# Side-chain swaps in a minibinder against 2-phospho-L-lactate guanylyltransferase

The target is 2-phospho-L-lactate guanylyltransferase from Actinomycetes.

Target sequence: MQATAYTYDPSDHSGSVLLDDGTPVPFDGAAFLAGGLRLLRPGQRVRIETEGEAAGLRVTLVTLQTF

Starting binder, the first reference: SLAALARIAELKLEIKEAGIEIVAILQTKLVAANRKHGEDVEAEEAEDNPAWDKEYEASIKGPMEKFERRLARIKRELAEAEAAA

A model of the two together, with the target as the first chain:
Amino acid sequence: MQATAYTYDPSDHSGSVLLDDGTPVPFDGAAFLAGGLRLLRPGQRVRIETEGEAAGLRVTLVTLQTF
Amino acid sequence: SLAALARIAELKLEIKEAGIEIVAILQTKLVAANRKHGEDVEAEEAEDNPAWDKEYEASIKGPMEKFERRLARIKRELAEAEAAA
């Protein structure tokens, strides 16, 4: 699914994204590194993969959206 | 109660509105910053320009702080409404 980068900590590669409906969802360094990115800036469009629902929603992958 | 449920729905809508607003601001500022430096940040040169990064971070700091304060208020009110429901 698509999202927008909101925060990113380069020291541990964690951060958060905003879904297209404005919902903030955190991601950890494992999810970020799995996507093969070097860094992320607020406002960048990303593709994410998630697991779970609602309050248990977690990001499993963050990668650049190229389309 | 019906009043508490209506308040929950209003607050959830406000979260969405706030999120859409900050996304638009961030995307607009990122595009403007890229044009100023003539670079595709995603492609090659992003890491080699610390002055660009500092300027960009300063430009989004205010909008991001405002969004965070708004979200914190909404979350507090949402918790109160859920407790009253």
């Amino acid at each position: 699914m698509q999202a927008t980068a909101y925060t990113y900590d380069p020291s541990d590669h964690s951060g958060s994204v905003l879904l297209d409906d404005g919902t903030p969802v955190p991601f950890d360094g494992a999810a970020f590194l799995a996507g093969g990115l070097r860094l992320l800036r607020p406002g960048q469009r990303v593709r994410i993969e998630t697991e779970g629902e609602a309050a248990g929603l977690r990001v499993t992958l963050v990668t650049l959206q190229t389309f | 109660s019906l009043a508490a449920l209506a308040r929950i729905a209003e607050l959830k809508l406000e979260i969405k509105e706030a999120g859409i607003e900050i996304v638009a601001i961030l995307q607009t500022k990122l595009v403007a910053a890229n044009r100023k430096h003539g670079e595709d940040v995603e492609a090659e040169e992003a890491e080699d320009n610390p002055a660009w990064d500092k300027e960009y971070e300063a430009s989004i700091k205010g909008p991001m702080e405002k969004f965070e304060r708004r979200l914190a208020r909404i979350k507090r009110e949402l918790a109160e409404a859920e407790a009253a429901a």

All structures and binding outcomes here are predicted by computation, and none is measured in a laboratory.

## 1. E47D

What happens when Glu47, in the binder's loop, is shortened to aspartate?

E47D comes out about level in the prediction and is not kept. Glu47 only grazes target Leu39, whereas Asp47 forms a salt bridge with target Arg38. Elsewhere, binder Phe67 loses contact with target Leu18. An exposed charge pair may gain little over the same groups surrounded by water.

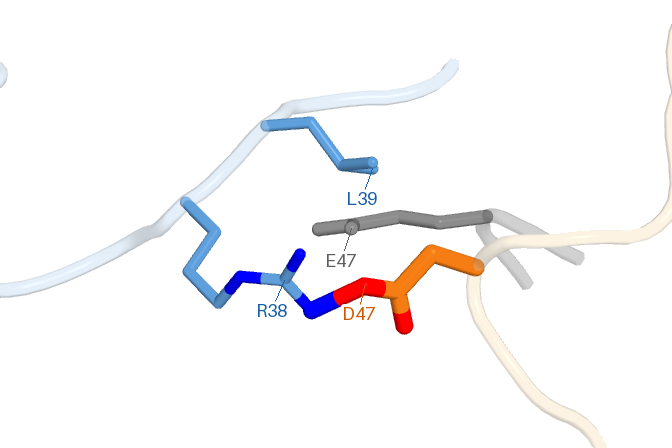
E47D is shown with the old side chain in gray, the new one in orange, and target Arg38 and Leu39 in blue. Only one of the repeated predictions is pictured each time, with dashes for its possible hydrogen bonds; the text counts only contacts that most of the models share.

## 2. G19P/F67N

How does the binder fare with proline for Gly19 in helix 1 and asparagine for Phe67 in helix 2?

The prediction puts G19P/F67N far behind, with no reliable placement on the target. In the reference, Gly19 brushes target Gly22, and Phe67 lies against target Tyr6 and Leu18. Proline can disrupt a helix, and asparagine removes a broad nonpolar surface, but this trial cannot separate their effects.

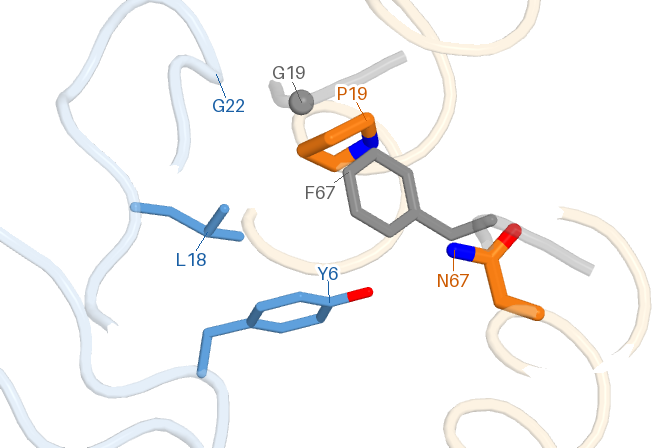
G19P/F67N appears with target Tyr6, Leu18 and Gly22.

## 3. Y56F

What follows from removing the hydroxyl of binder Tyr56, in helix 2?

Y56F roughly ties with the reference in the prediction and is set aside. The hydrogen bond to the backbone of target Pro42 disappears, but the ring still rests on that proline, and binder Ala43 gains contact with target Gln44. The bond appears dispensable here.

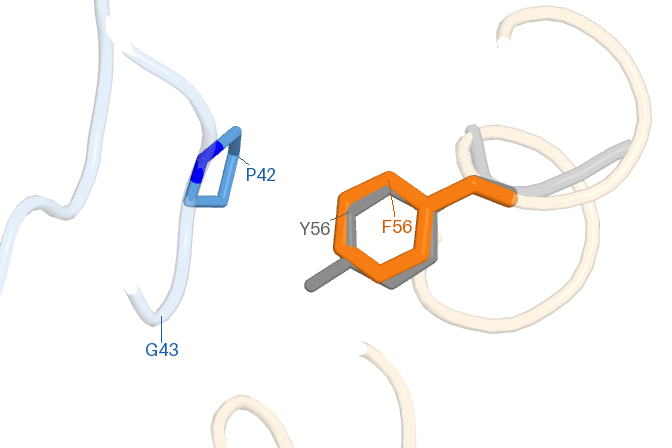
Y56F is drawn beside target Pro42 and Gly43.

## 4. F67I

How does isoleucine compare with phenylalanine at binder position 67, in helix 2?

F67I comes out behind in the prediction. The binder's placement becomes uncertain, so its new contacts cannot be read. Isoleucine is hydrophobic too, but its shorter, branched side chain probably cannot cover target Tyr6 and Leu18 as a flat ring does.

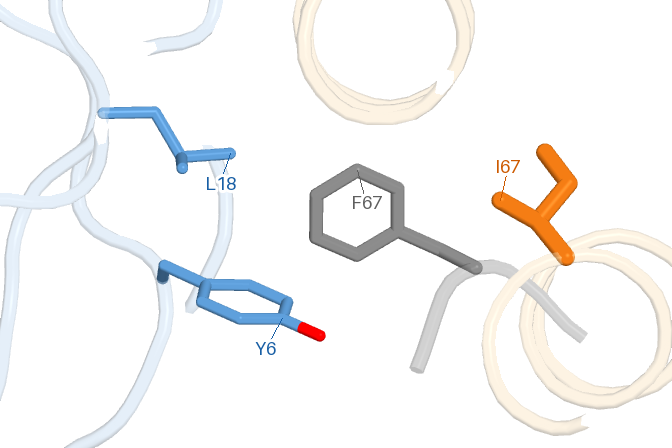
Target Tyr6 and Leu18 accompany F67I.

## 5. L26N

What if binder Leu26, in helix 1, becomes asparagine?

L26N falls far behind in the prediction, and no dependable complex emerges. Leu26 nestles against the rings of target Tyr6 and Pro42. Asparagine is similar in size but polar, and burying its amide there likely costs hydrogen bonds to water without replacing them.

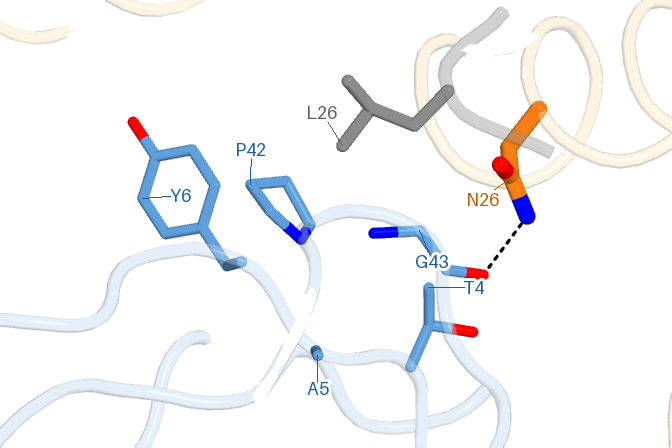
L26N is shown among target Thr4, Ala5, Tyr6, Pro42 and Gly43.

## 6. Y56L

What does leucine do in place of Tyr56 in the binder's second helix?

Y56L leaves the predicted standing about unchanged, so tyrosine stays. Leucine makes no hydrogen bond to target Pro42 and only skims that residue and target Arg41. In this design, even close ring contact with the proline seems optional.

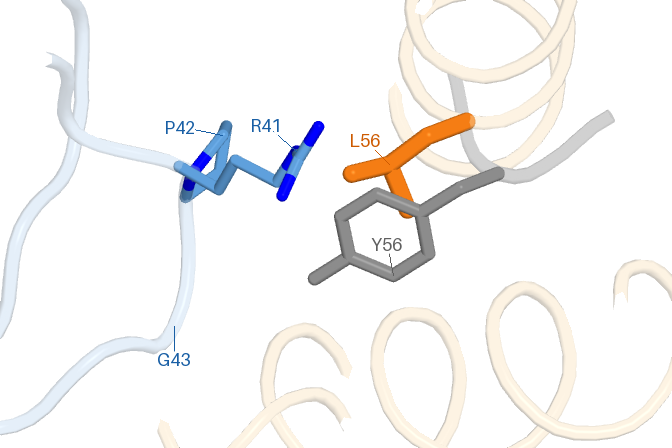
Y56L appears with target Arg41, Pro42 and Gly43.

## 7. A46W

How does the binder respond when Ala46 in its loop grows into tryptophan?

A46W finishes about even in the prediction and is not carried forward. Alanine's faint touch on target Arg41 becomes real packing with the indole ring. Any benefit may be offset by the cost of holding a bulky group still on a loop.

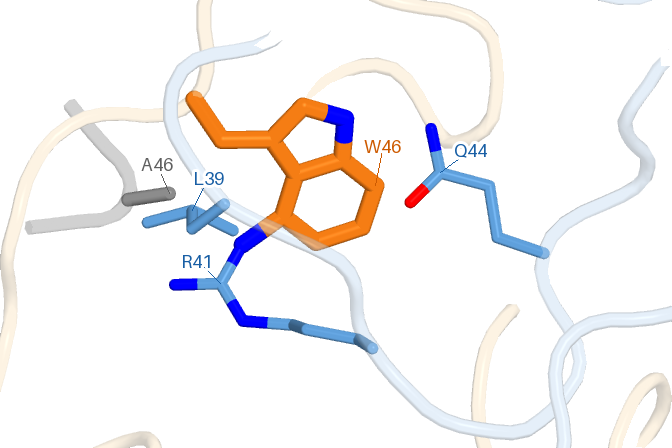
A46W is shown with target Leu39, Arg41 and Gln44, the old binder overlaid on the new pose.

## 8. V41G

What comes of removing the side chain of binder Val41, also in the loop?

In the prediction, V41G is neither clearly ahead nor behind, and the reference stands. Valine leans on target Arg41, while glycine has no lasting target contact. However, binder Ala46 now settles against that arginine and the backbone of binder Glu47 hydrogen-bonds to it, which suggests that the loop compensates.

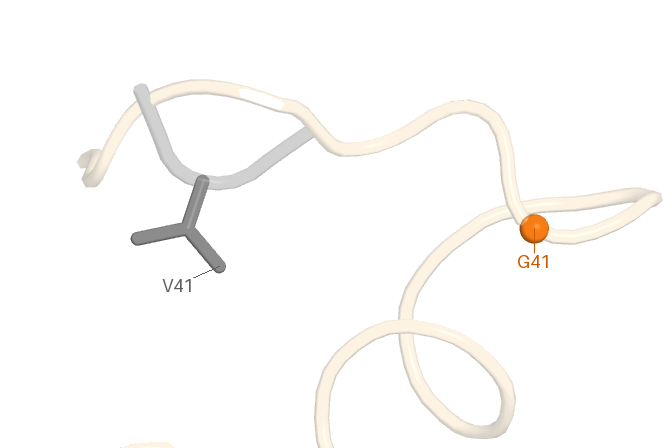
V41G is shown with the old binder overlaid on the new pose and no target residue near enough to draw.

## 9. F67M

Where does the design land with methionine replacing binder Phe67 in helix 2?

F67M lands far behind in the prediction, without a trustworthy bound arrangement. Like isoleucine, methionine is nonpolar yet fails to stand in for the ring beside target Tyr6 and Leu18. Together, these swaps suggest that aromatic shape matters here beyond simple hydrophobicity.

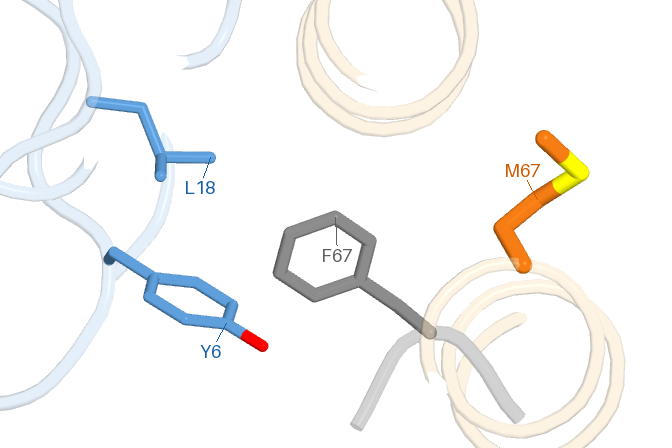
F67M is drawn with target Tyr6 and Leu18.

## 10. W52F

What is the effect of trading binder Trp52, in helix 2, for phenylalanine?

W52F comes out ahead in the prediction and becomes the reference. Both rings lie against target Arg41, so the contact changes are elsewhere. In the binder's loop, Glu44 meets the target's own Phe67, Glu45 meets target Leu37, and the Glu47 backbone hydrogen-bonds to target Arg41. Binder Phe67 loses touch with target Leu18. The smaller ring may give the loop room to approach the target.

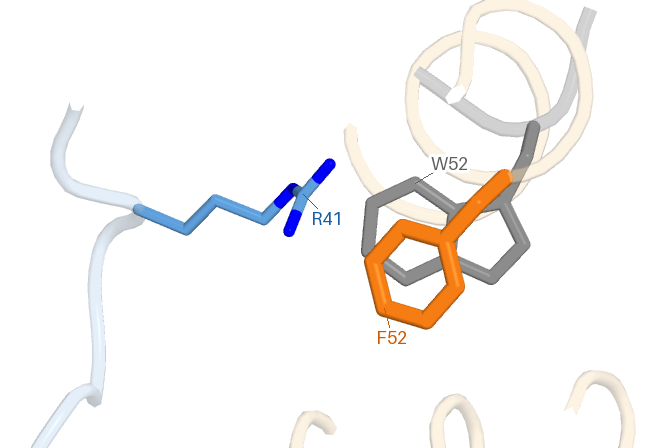
W52F appears next to target Arg41.

## 11. I15R

How does arginine fare in place of binder Ile15, in helix 1?

The prediction places I15R ahead, and the swap joins the reference. Isoleucine has no steady partner on the target. Arginine forms a salt bridge with target Asp21, hydrogen-bonds to its backbone and rests against target Gly22. Binder Lys16 also gains a backbone-to-backbone hydrogen bond with Asp21.

Some contacts farther along the helix fade, including the hydrogen bond from binder Gln27 to target Thr4. Securing the acidic target loop with a long, positive side chain apparently outweighs those losses.

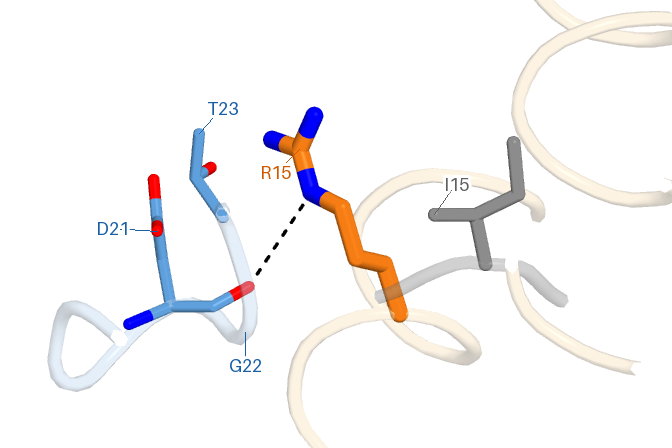
I15R is shown with target Asp21, Gly22 and Thr23.

## 12. N34K

What changes when binder Asn34, in helix 1, becomes lysine?

N34K moves ahead in the prediction and is carried forward. Asparagine makes no sustained target contact, and lysine only brushes target Arg41, which explains little. The gain may come indirectly through the loop, where binder Glu44 adds hydrogen bonds to target Gln44 and Thr66, and binder Glu45 settles against target Leu64.

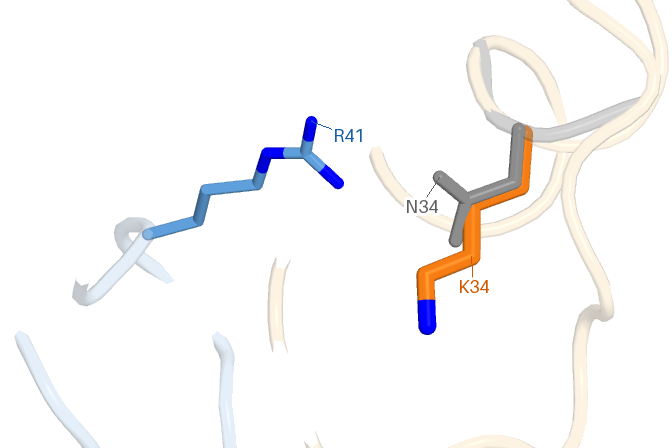
Target Arg41 is drawn alongside N34K.

## 13. K16Y

What results from putting tyrosine at binder Lys16, in helix 1?

K16Y comes out behind in the prediction, so lysine stays. Tyrosine still contacts target Asp21, but the hydrogen bond between their backbones is gone. Neighboring binder Arg15 also loses its salt bridge and hydrogen bond to Asp21, along with its contact with target Gly22. A bulky, neutral ring seems to unsettle the whole arrangement at this acidic loop.

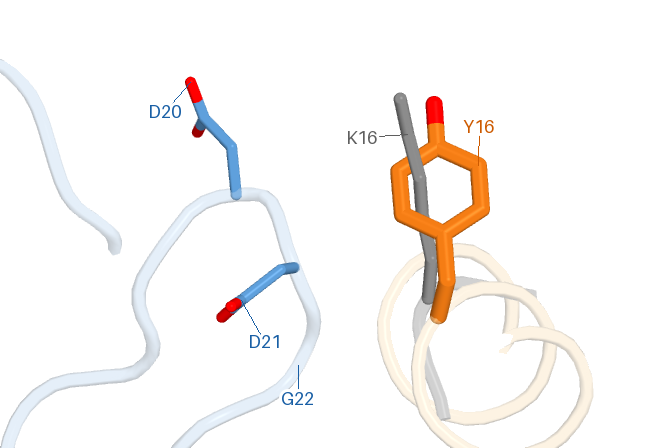
K16Y appears with target Asp20, Asp21 and Gly22.

## 14. K34W/F52Y

How does the binder do with tryptophan for Lys34 in helix 1 and tyrosine for Phe52 in helix 2?

K34W/F52Y ends up behind in the prediction, and neither swap is kept. Position 34 still grazes target Arg41, and position 52 still lies against it. The losses are in the loop: binder Glu44 gives up its backbone hydrogen bond to target Gln44, while binder Glu45 and Ala46 part from target Leu64 and Arg41, respectively. Either swap, or both, could be displacing the loop.

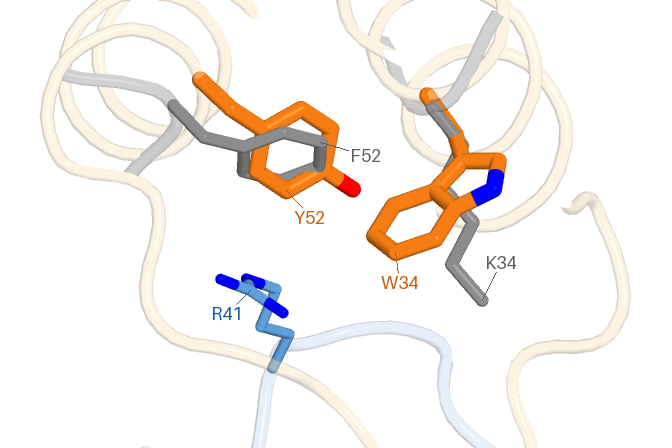
K34W/F52Y is shown with target Arg41.

## 15. E39W

What happens if Glu39 in the binder's loop is exchanged for tryptophan?

The prediction leaves E39W behind the reference. A salt bridge with target Arg41 gives way to ring packing on the same residue. Binder Glu44 also loses its hold on target Thr66, and binder Lys16 loses its backbone bond to target Asp21. From this position, an opposite charge probably suits the arginine better than a large ring does.

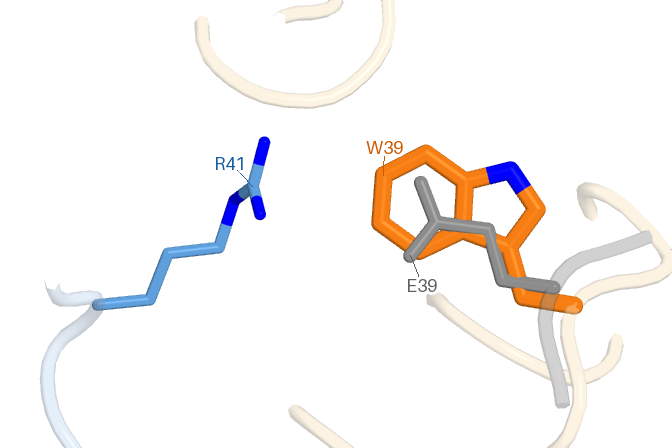
E39W is drawn near target Arg41.

## 16. F52M/M64K

What is the combined effect of methionine for Phe52 and lysine for Met64, both in the binder's second helix?

F52M/M64K comes out ahead in the prediction, and both swaps enter the reference. Met52 preserves the packing against target Arg41. Lys64 keeps methionine's packing and backbone hydrogen bond with target Tyr6, and adds a bond to that residue's backbone. Binder Glu44 gains a hydrogen bond to the backbone of target Gln65, while binder Ala46 loses contact with Arg41. The added bonds plausibly help, but neither swap is tested alone.

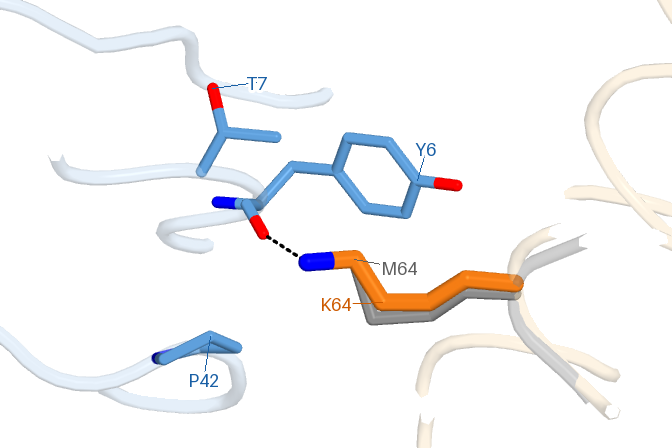
M64K is shown with target Tyr6, Thr7 and Pro42.

## 17. Y56Q

How does glutamine compare with tyrosine at binder position 56, in helix 2?

Y56Q drops behind in the prediction and is not kept. Glutamine retains the hydrogen bond to the backbone of target Pro42 but loses the packing. Hydrogen bonds also vanish between binder Glu44 and the backbones of target Gln65 and Thr66, and between the binder's Lys64 backbone and target Tyr6. Since phenylalanine and leucine are tolerated, albeit in an earlier reference, nonpolar character seems to matter more here than the bond to Pro42.

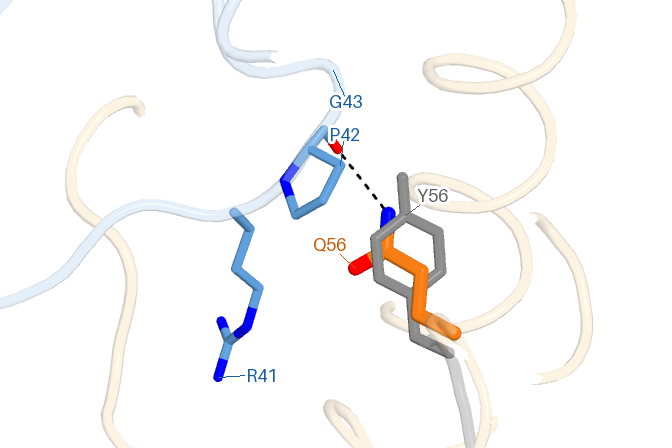
Y56Q appears with target Arg41, Pro42 and Gly43.

## What this target wants from a binder

The best design overall is that of trial 16, which carries I15R/N34K/W52M/M64K and comes out far ahead of the start in the prediction, with a confidently modelled interface.

Final sequence: SLAALARIAELKLERKEAGIEIVAILQTKLVAAKRKHGEDVEAEEAEDNPAMDKEYEASIKGPKEKFERRLARIKRELAEAEAAA

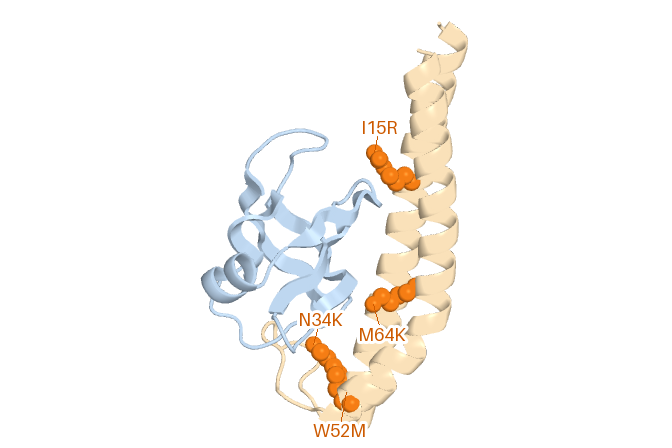
The final complex shows the target in pale blue and the binder in pale orange, with side chains that differ from the start as orange spheres.

Above all, the predictions favor nonpolar cover for target Tyr6, Leu18 and Pro42: leucine at binder position 26, phenylalanine at 67 and, less strictly, a largely hydrophobic residue at 56. Around this patch they favor complementary charges, with binder Arg15 and Lys16 at target Asp21, and binder Glu39 at target Arg41.

They also prefer Lys34 in the binder, and phenylalanine over tryptophan at 52, possibly because both help seat the binder's loop. Met52 with Lys64 does better still, as a pair.

The predicted liabilities in the binder are polar amides at 26 or 56, nonaromatic replacements at 67, and bulky rings at 16 or 39, along with the combinations G19P/F67N and K34W/F52Y. An extra contact from the loop, as with Trp46 or Asp47, does not by itself ensure better predicted binding.